# Nanobody variants against an XRE family transcriptional regulator

The target was an XRE family transcriptional regulator from Actinomycetota, possibly a single domain of it: MPTRPSQNDPERVSAWAAHRRTVGDNIRRLRISCGLTQEALALQSGVTRNVLLAVEHGRRGLLYERLFDIADALGVPASRLLDSHNESGEGLRTADSGDSAQPL

The starting binder was a nanobody (VHH): QWQLVESGGGLVQAGGSLRLSCTASGFTDDVLSEGWYRQTAGNEREWVAFIARDGRRLYADSVKGRFTISRDNAKNTVYLQMNSLKPEDTAVYYCATNTLGGGRLRRYWGQGTPVTVSS

In silico complex, binder last:
Amino acid sequence: MPTRPSQNDPERVSAWAAHRRTVGDNIRRLRISCGLTQEALALQSGVTRNVLLAVEHGRRGLLYERLFDIADALGVPASRLLDSHNESGEGLRTADSGDSAQPL
Amino acid sequence: QWQLVESGGGLVQAGGSLRLSCTASGFTDDVLSEGWYRQTAGNEREWVAFIARDGRRLYADSVKGRFTISRDNAKNTVYLQMNSLKPEDTAVYYCATNTLGGGRLRRYWGQGTPVTVSS
């Protein structure tokens, strides 16, 4: 008999972590590309700065309604925050700055 | 007073090309990004392309490979090069400018430029 997957299933937990990294990276990259601080994006999207920081680092998820709010503030559709192949943007951001929540 | 002026629309046969322009003037806030949208009668505006302040570009799947967004900062102008046009691309095209001023994000729209692609 099939059973309901538990929230502690290692494959499910691993998939969640990968999704959080994808979404967090997309948000962070676009925010930096637009020249926005975490505080400015958080204020406009209705999340706290601490929540946005955790989301950008892949440490927590978002309600999907908040994903739409963040996407609108960034000027892109929410689908672009979900995309794991989000682009070939040469020179948009250095790879070595991804862990720091730096204002611009 | 700010302005966004689109141009370059018109009638073109399928397979043809057009270049849309959007020239901005009078903005005092920081411009963060620009975009192109399109709209057909009775439908919501559809996102087409985006360009960020640092030049990062994104496209809707329906236009990827055919349309290119670009910006000339010296002219305060954003372009949409539309190649391999299809009848499905027929719409009114709007440029949008996203700004930050006084801690507030705002989006401004042009008046639109109609594009018709005939078979």

The site spanned target helices and loops, including Leu30, Ser33 to Leu36, Gln44, Asp72 to Pro77, and Arg80. At the start, the nanobody's CDR1 lay against target Cys34 and Leu36, CDR2 reached from Ser33 across Val76 to Arg80, and CDR3 met Gln44, Asp72 and Ala73. Framework residues Trp47 and Asp61 also engaged target Arg80.

All structures were computed, and every verdict on binding came from a prediction about the interface, with nothing measured. Numbering is sequential along each chain and follows no antibody scheme. Each mutant was built on, and compared with, the best design up to that point, called the working design.

## Backbone contacts and side chains in the CDRs

Changing tyrosine 59 to valine in CDR2 was computed to be strongly unfavorable. Tyr59 had hydrogen-bonded to target Arg80 through its backbone, and the mutant could not be placed reliably on the target. Valine has the same backbone groups, so the ring may have helped hold that segment in position.

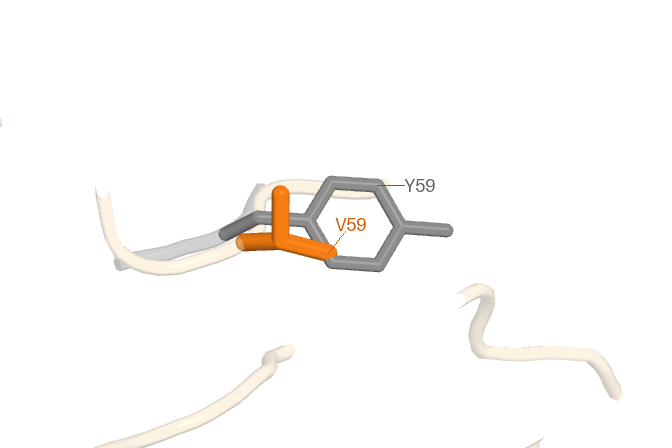
Tyrosine 59 (gray) to valine (orange), overlaid on the earlier pose, with no target residue (blue in other close-ups) near enough to draw. Dashes in these pictures mark polar contacts in a single prediction; the discussion ignores those that don't recur across predictions.

With leucine 105 changed to isoleucine in CDR3, the modelled interaction got stronger. Ile105 kept leucine's contacts with target Gln44 and Ala73, reached Leu36, and added a hydrogen bond from its backbone to Gln44. The pose shifted, and binder Leu100 also met target Leu36. Branching nearer the backbone apparently suited this surface, and the mutant became the working design.

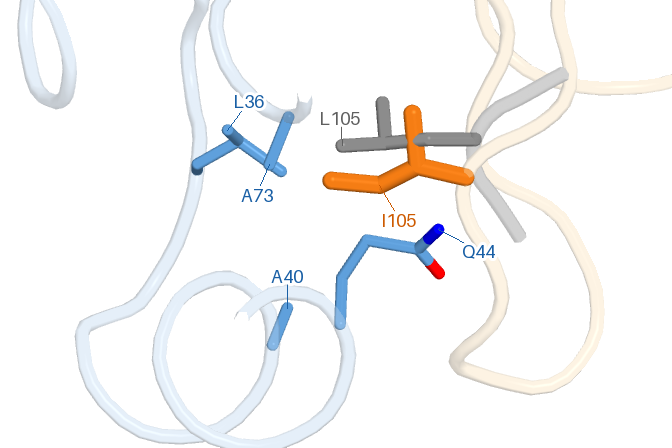
Leucine 105 to isoleucine, beside target Leu36, Ala40, Gln44 and Ala73.

The CDR2 replacement of arginine 53 to glutamate underperformed badly in silico. Arg53 had made a backbone-to-backbone hydrogen bond with target Ser33 and rested against Cys34, whereas the mutant had no dependable pose. A negative charge may sit poorly near the backbone carbonyls at the end of this target helix.

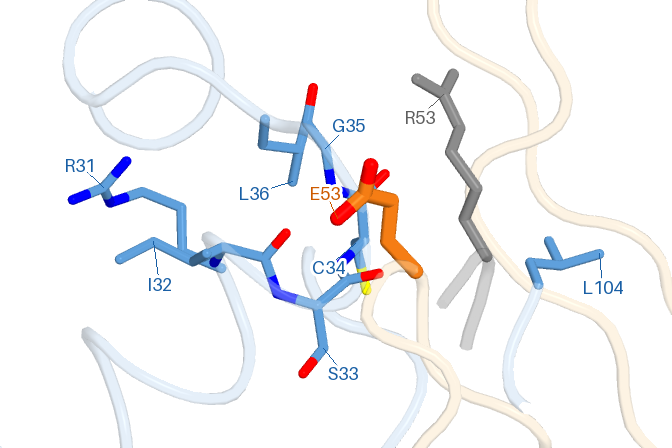
Arginine 53 to glutamate, overlaid on the earlier pose near target Ser33, Cys34 and Gly35.

Serine 33 to methionine, aspartate 54 to asparagine and arginine 104 to lysine together made the modelled interaction much weaker. Binder Ser33 had grazed target Cys34 and Leu74, Asp54 had hydrogen-bonded to target Ser33, and Arg104 had brushed target Gln44. No convincing complex emerged, and the loss could not be assigned to one replacement.

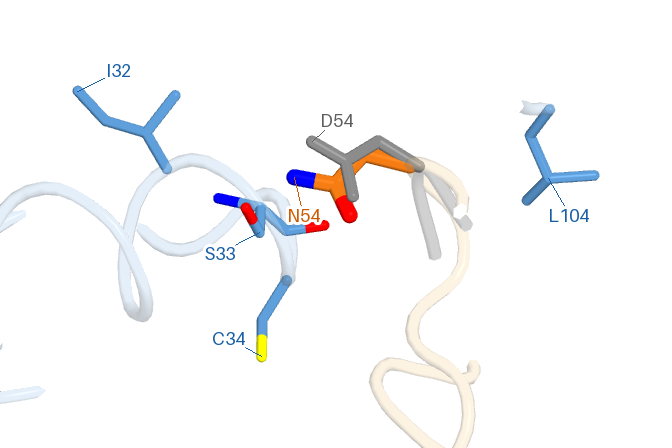
Aspartate 54 to asparagine, overlaid on the earlier pose near target Ile32, Ser33 and Cys34.

Glycine 55 to leucine, in CDR2, was computed to be highly unfavorable. Gly55 had no lasting contact with the target, yet the mutant's placement became uncertain. The contacts did not explain this, though the turn may need a backbone shape that glycine adopts more easily.

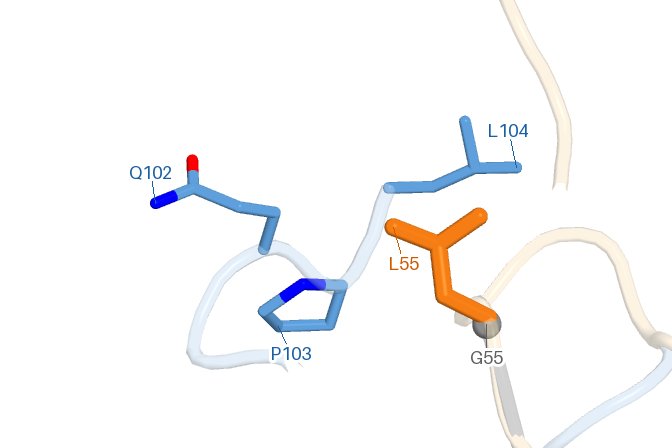
Glycine 55 to leucine, overlaid on the earlier pose near target Gln102, Pro103 and Leu104.

A CDR3 mutant carrying arginine 107 to leucine underperformed by a wide margin in silico. Arg107 had formed a salt bridge with target Asp72 and a hydrogen bond to its backbone. A leucine side chain can supply neither, which probably explained why no reliable pose was found.

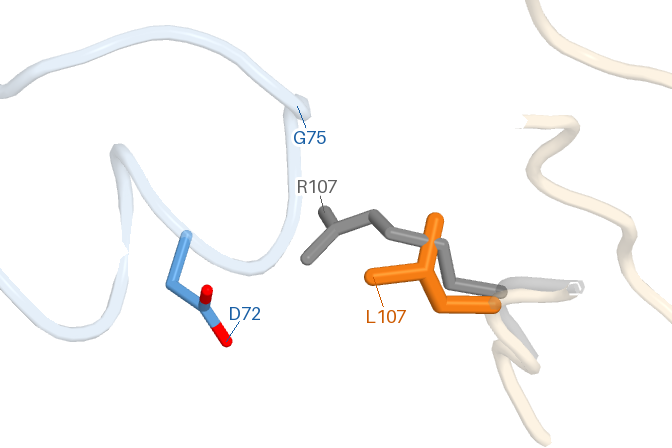
Arginine 107 to leucine, overlaid on the earlier pose near target Asp72 and Gly75.

## CDR1 and CDR2 along target Ser33 to Gly35

Combining aspartate 30 to arginine, aspartate 54 to asparagine and arginine 56 to serine gave a mutant that outperformed the working design in silico. In a shifted pose, Arg30 hydrogen-bonded to the backbone of target Gly35, where aspartate had made no stable contact. Asn54 kept the backbone bond to target Ser33 but lost the side-chain one, and Ser56 only skimmed that residue, which Arg56 had leaned on. The new bond may have outweighed these losses, although no mutant isolated it. All three replacements were carried forward.

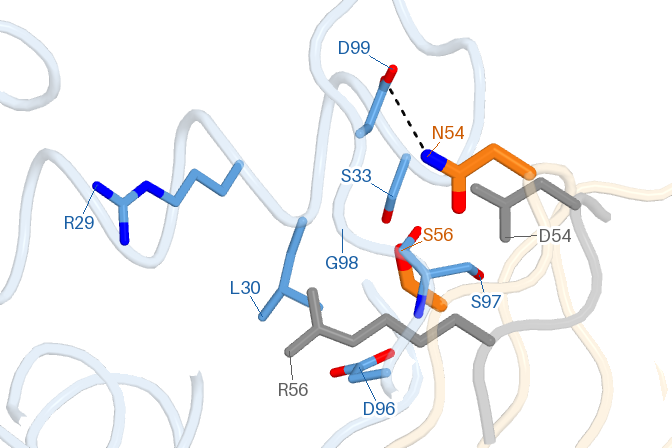
Aspartate 54 to asparagine and arginine 56 to serine, near target Arg29, Leu30 and Ser33.

Arginine 30 to phenylalanine, alanine 52 to valine and arginine 53 to tyrosine were jointly computed to be very unfavorable. Their contacts with target Ser33, Cys34 and Gly35 disappeared as the nanobody took a different pose, with Phe30 against target Arg21 and Leu92, and Tyr53 against Ala17 and Arg21. The new side chains may have fitted the original site poorly.

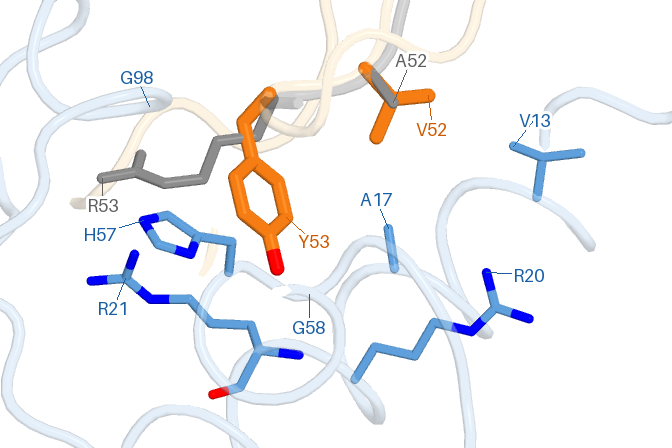
Arginine 53 to tyrosine and alanine 52 to valine near target Val13, Ala17 and Arg21, with the old binder overlaid on the new pose.

## Packing and polarity in CDR2 and CDR3

Shortening leucine 58 to valine left the modelled interaction far weaker. Leu58 had lightly touched target Leu30, Val76 and Arg80, while Val58 settled against Arg80 alone. Leucine's reach toward the hydrophobic pair may have mattered, but such faint contacts did not fully explain so large a drop.

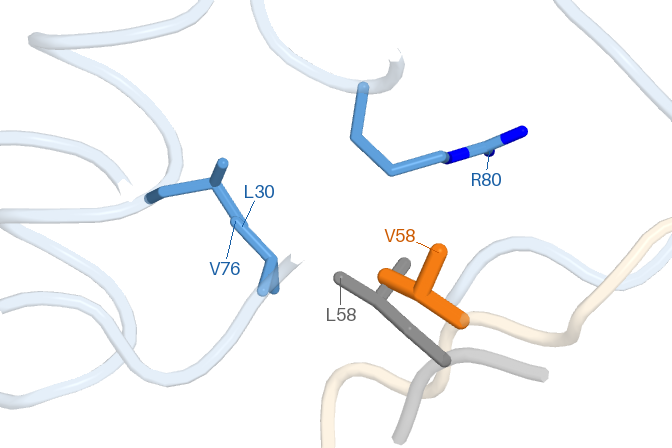
Leucine 58 to valine, beside target Leu30, Val76 and Arg80.

Isoleucine 105 to glutamine underperformed heavily in silico. Gln105 still lay against target Leu36 and Gln44, but traded the backbone bond to Gln44 for a hydrogen bond to the backbone of Ala73. The pose moved, and binder Leu100 left target Leu36, suggesting that a polar amide supported this hydrophobic cluster less well.

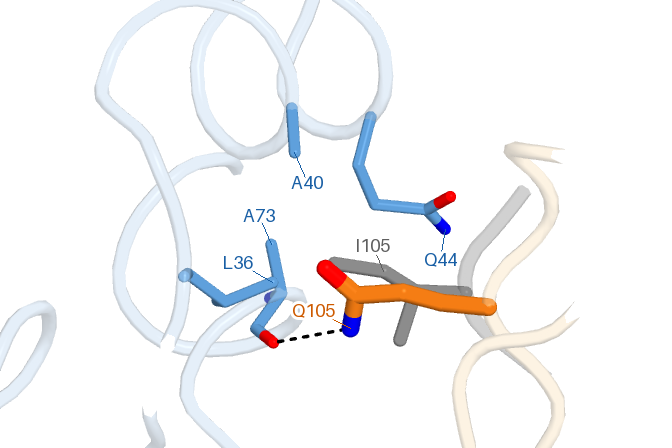
Isoleucine 105 to glutamine, beside target Leu36, Ala40, Gln44 and Ala73.

A mutant with serine 56 to lysine, glycine 103 to valine and isoleucine 105 to serine was computed to be strongly unfavorable. Lys56 gained a salt bridge with target Glu87, and Val103 made only glancing contacts. Target Leu36, however, lost its packing with binder positions 100 and 105, and binder Leu32 came off target Cys34. The salt bridge apparently could not make up for the lost hydrophobic contact.

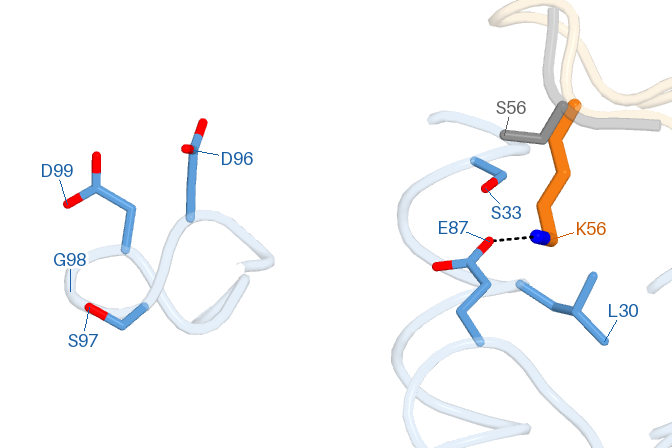
Serine 56 to lysine, near target Leu30, Ser33 and Glu87.

When asparagine 54 to aspartate was combined with serine 56 to leucine and arginine 57 to threonine, the modelled interaction got stronger. Asp54 recovered its side-chain hydrogen bond to target Ser33, and Leu56 packed against the same residue more fully than serine had. Thr57 brushed target Ala95, whereas arginine had lacked a steady partner. A closer fit around target Ser33 was a plausible cause, and the three replacements entered the working design together.

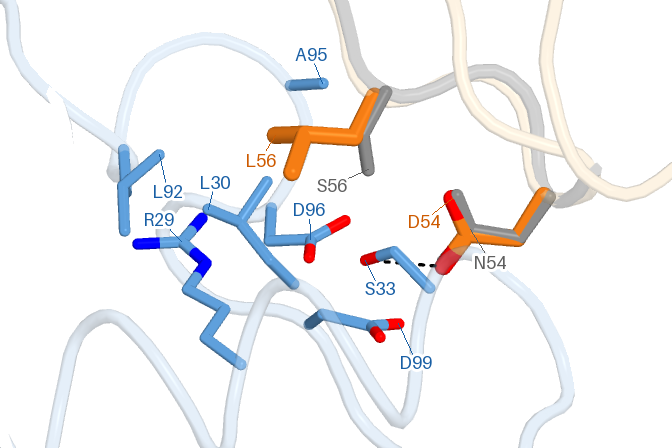
Asparagine 54 to aspartate and serine 56 to leucine, near target Arg29, Leu30, Ser33 and Ala95.

## The surface around target Cys34 and Gly75

Phenylalanine 50 to leucine, leucine 58 to threonine and asparagine 98 to aspartate, made together, greatly underperformed in silico. Phe50 had covered target Leu30, Gly75 and Val76, with Leu58 at the edge of that patch and Asn98 skimming target Asp72 to Gly75. The mutant had no trustworthy pose, perhaps because it lost hydrophobic bulk or brought a negative charge near Asp72.

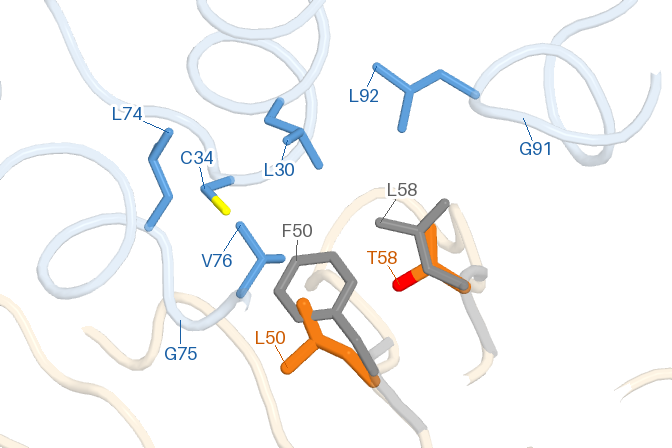
Phenylalanine 50 to leucine and leucine 58 to threonine, overlaid on the earlier pose near target Leu30, Gly75 and Val76.

With arginine 30 to isoleucine, serine 33 to arginine and arginine 104 to leucine, the modelled interaction became much weaker. Binder Arg33 pressed against target Cys34, Leu74 and Gly75 and bonded to the Leu74 backbone, while position 104 stayed marginal. Ile30 lost the bond to target Gly35, and salt bridges from binder Lys64 to target Glu90 and from binder Arg107 to target Asp72 broke. Making room for arginine may have caused the accompanying shift in pose.

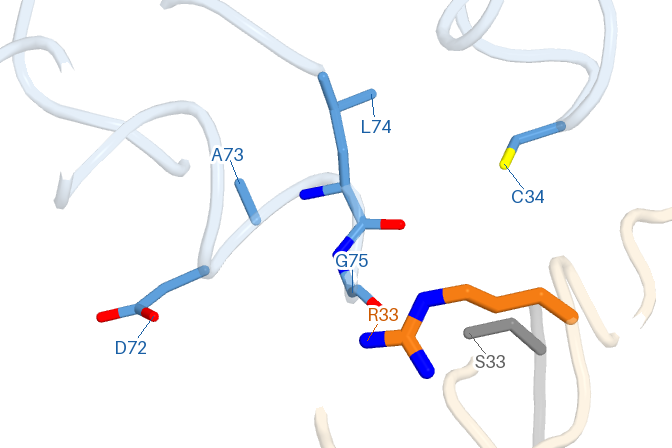
Binder serine 33 to arginine, beside target Cys34, Asp72, Leu74 and Gly75.

Leucine 32 to threonine, arginine 53 to asparagine and aspartate 54 to asparagine were computed to be roughly neutral as a set. Both asparagines preserved the hydrogen bonds to target Ser33. Thr32 lost target Leu36 and binder Ile105 lost its bond to Gln44, but binder Phe50 and Ala52 gained contact with target Cys34 in the shifted pose. These changes seemed to cancel, and the working design stayed as it was.

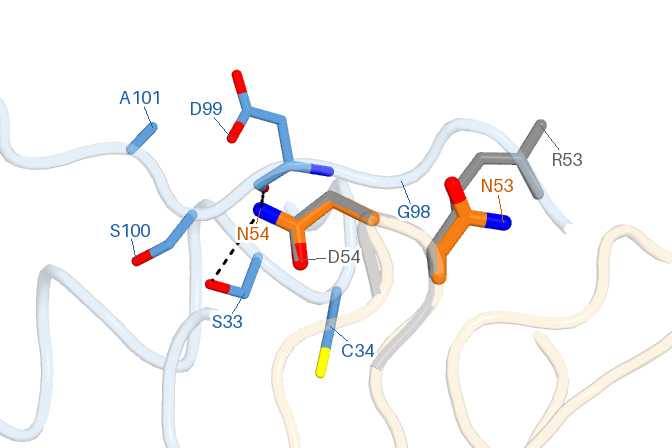
Aspartate 54 and arginine 53 each to asparagine near target Ser33 and Cys34, with the old binder overlaid on the new pose.

## CDR2 between target Val76 and the Glu90 loop

The combination of phenylalanine 50 to threonine, threonine 57 to tryptophan and isoleucine 105 to leucine underperformed severely in silico. Thr50 offered a hydrogen bond to the backbone of target Gly75 in place of the ring's packing, and Trp57 only grazed target Glu90 to Arg93. Leu105, already predicted to be poorer than isoleucine, lacked the backbone bond to target Gln44.

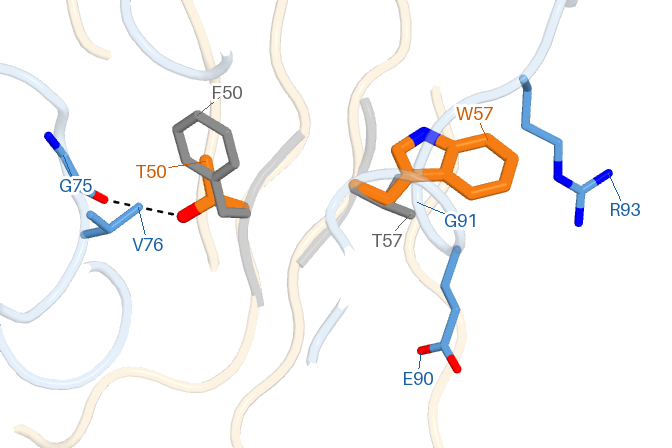
Threonine 57 to tryptophan and phenylalanine 50 to threonine near target Gly75, Val76 and Glu90, with the old binder overlaid on the new pose.

Phenylalanine 50 to methionine, alongside leucine 56 to threonine and arginine 104 to aspartate, was computed to be unfavorable. Met50 held target Val76 but not Leu30 or Gly75, although binder Leu58 now packed against Leu30. Thr56 hydrogen-bonded to target Ser33, Asp104 remained peripheral, and binder Lys64 lost its salt bridge to target Glu90. Methionine probably replaced the ring only in part.

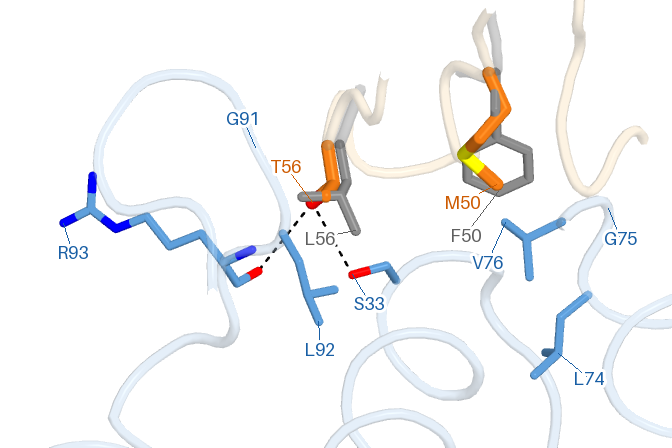
Phenylalanine 50 to methionine and leucine 56 to threonine, near target Ser33, Gly75 and Val76.

Changing leucine 32 to tyrosine, phenylalanine 50 to glutamine and glycine 55 to methionine weakened the modelled interaction. Tyr32 kept leucine's contacts and bonded to the backbone of target Ala73, while Met55 found no steady partner. Gln50 bonded to the backbone of target Leu74 but gave up Leu30 and Val76. As the pose shifted, binder Trp47 gained target Gly75 and Val76, but the links from binder Lys64 to Glu90 and from the Ile105 backbone to Gln44 broke. The added hydrogen bonds apparently did not compensate.

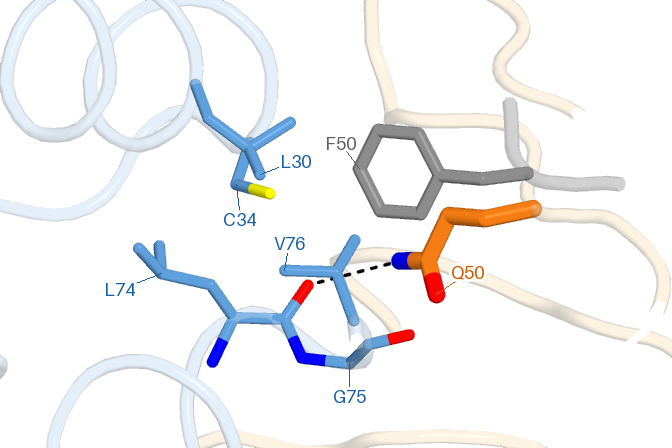
Phenylalanine 50 to glutamine, beside target Leu30, Cys34, Leu74, Gly75 and Val76.

A mutant carrying leucine 56 to isoleucine, threonine 57 to tyrosine and leucine 58 to phenylalanine underperformed by a large margin in silico. Ile56 stayed on target Ser33, Tyr57 lay along target Glu90 to Arg93 with a backbone bond to Gly91, and Phe58 met target Leu30, Val76, Arg80 and Glu90. The pose shifted and binder Arg53 lost its packing against target Cys34. With so much gained, the contacts alone did not account for the result.

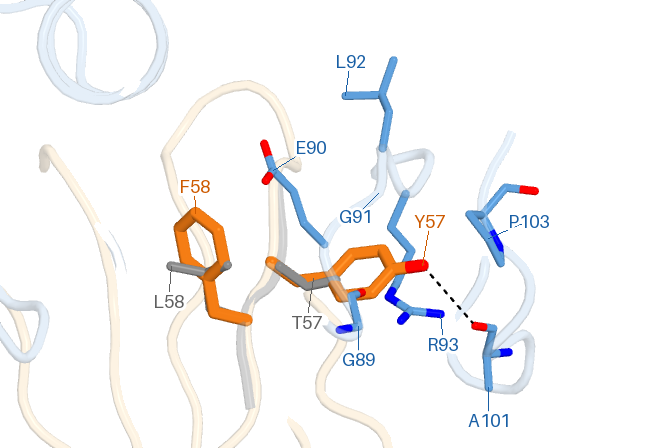
Threonine 57 to tyrosine and leucine 58 to phenylalanine near target Glu90 to Arg93, with the old binder overlaid on the new pose.

## The whole interface

The best design overall carried aspartate 30 to arginine, arginine 56 to leucine, arginine 57 to threonine and leucine 105 to isoleucine, and it far outperformed the start in silico, with a confidently predicted interface.

Its sequence was: QWQLVESGGGLVQAGGSLRLSCTASGFTDRVLSEGWYRQTAGNEREWVAFIARDGLTLYADSVKGRFTISRDNAKNTVYLQMNSLKPEDTAVYYCATNTLGGGRIRRYWGQGTPVTVSS

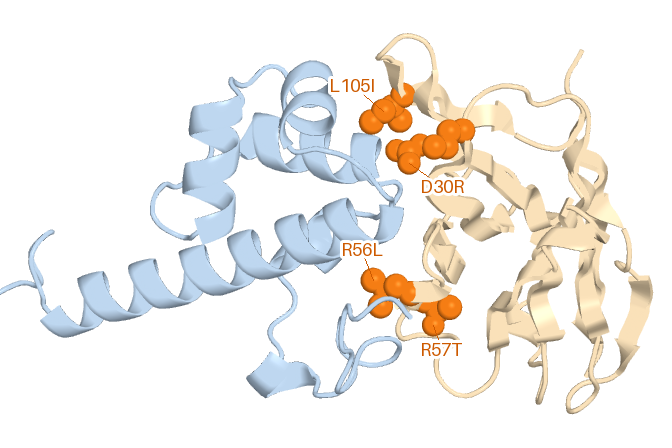
The final complex, with the target pale blue, the binder pale orange and the side chains that differ from the start as orange spheres.

The predictions favored a binder that covered two hydrophobic patches. An aromatic Phe50, flanked by Leu58, suited target Leu30, Gly75 and Val76, although position 50 was only ever changed alongside others. Binder Leu32, Leu100 and Ile105 gathered around target Leu36, and single replacements placed isoleucine above both leucine and glutamine at 105.

Around these patches, the favored polar contacts ran from binder positions 53 and 54 to target Ser33, from Arg30 to the Gly35 backbone, and from Arg107 to Asp72. Binder Trp47, Tyr59 and Asp61 held target Arg80, and Lys64 paired with target Glu90. Asparagine was tolerated at 53 and 54 in combination, so charge there seemed dispensable.

The predictions argued against glutamate at 53, leucine in place of Gly55 or Arg107, valine at 58 or 59, and polar side chains at 105. Extra hydrogen bonds or bulk generally brought no predicted benefit when they came at the expense of existing packing or salt bridges.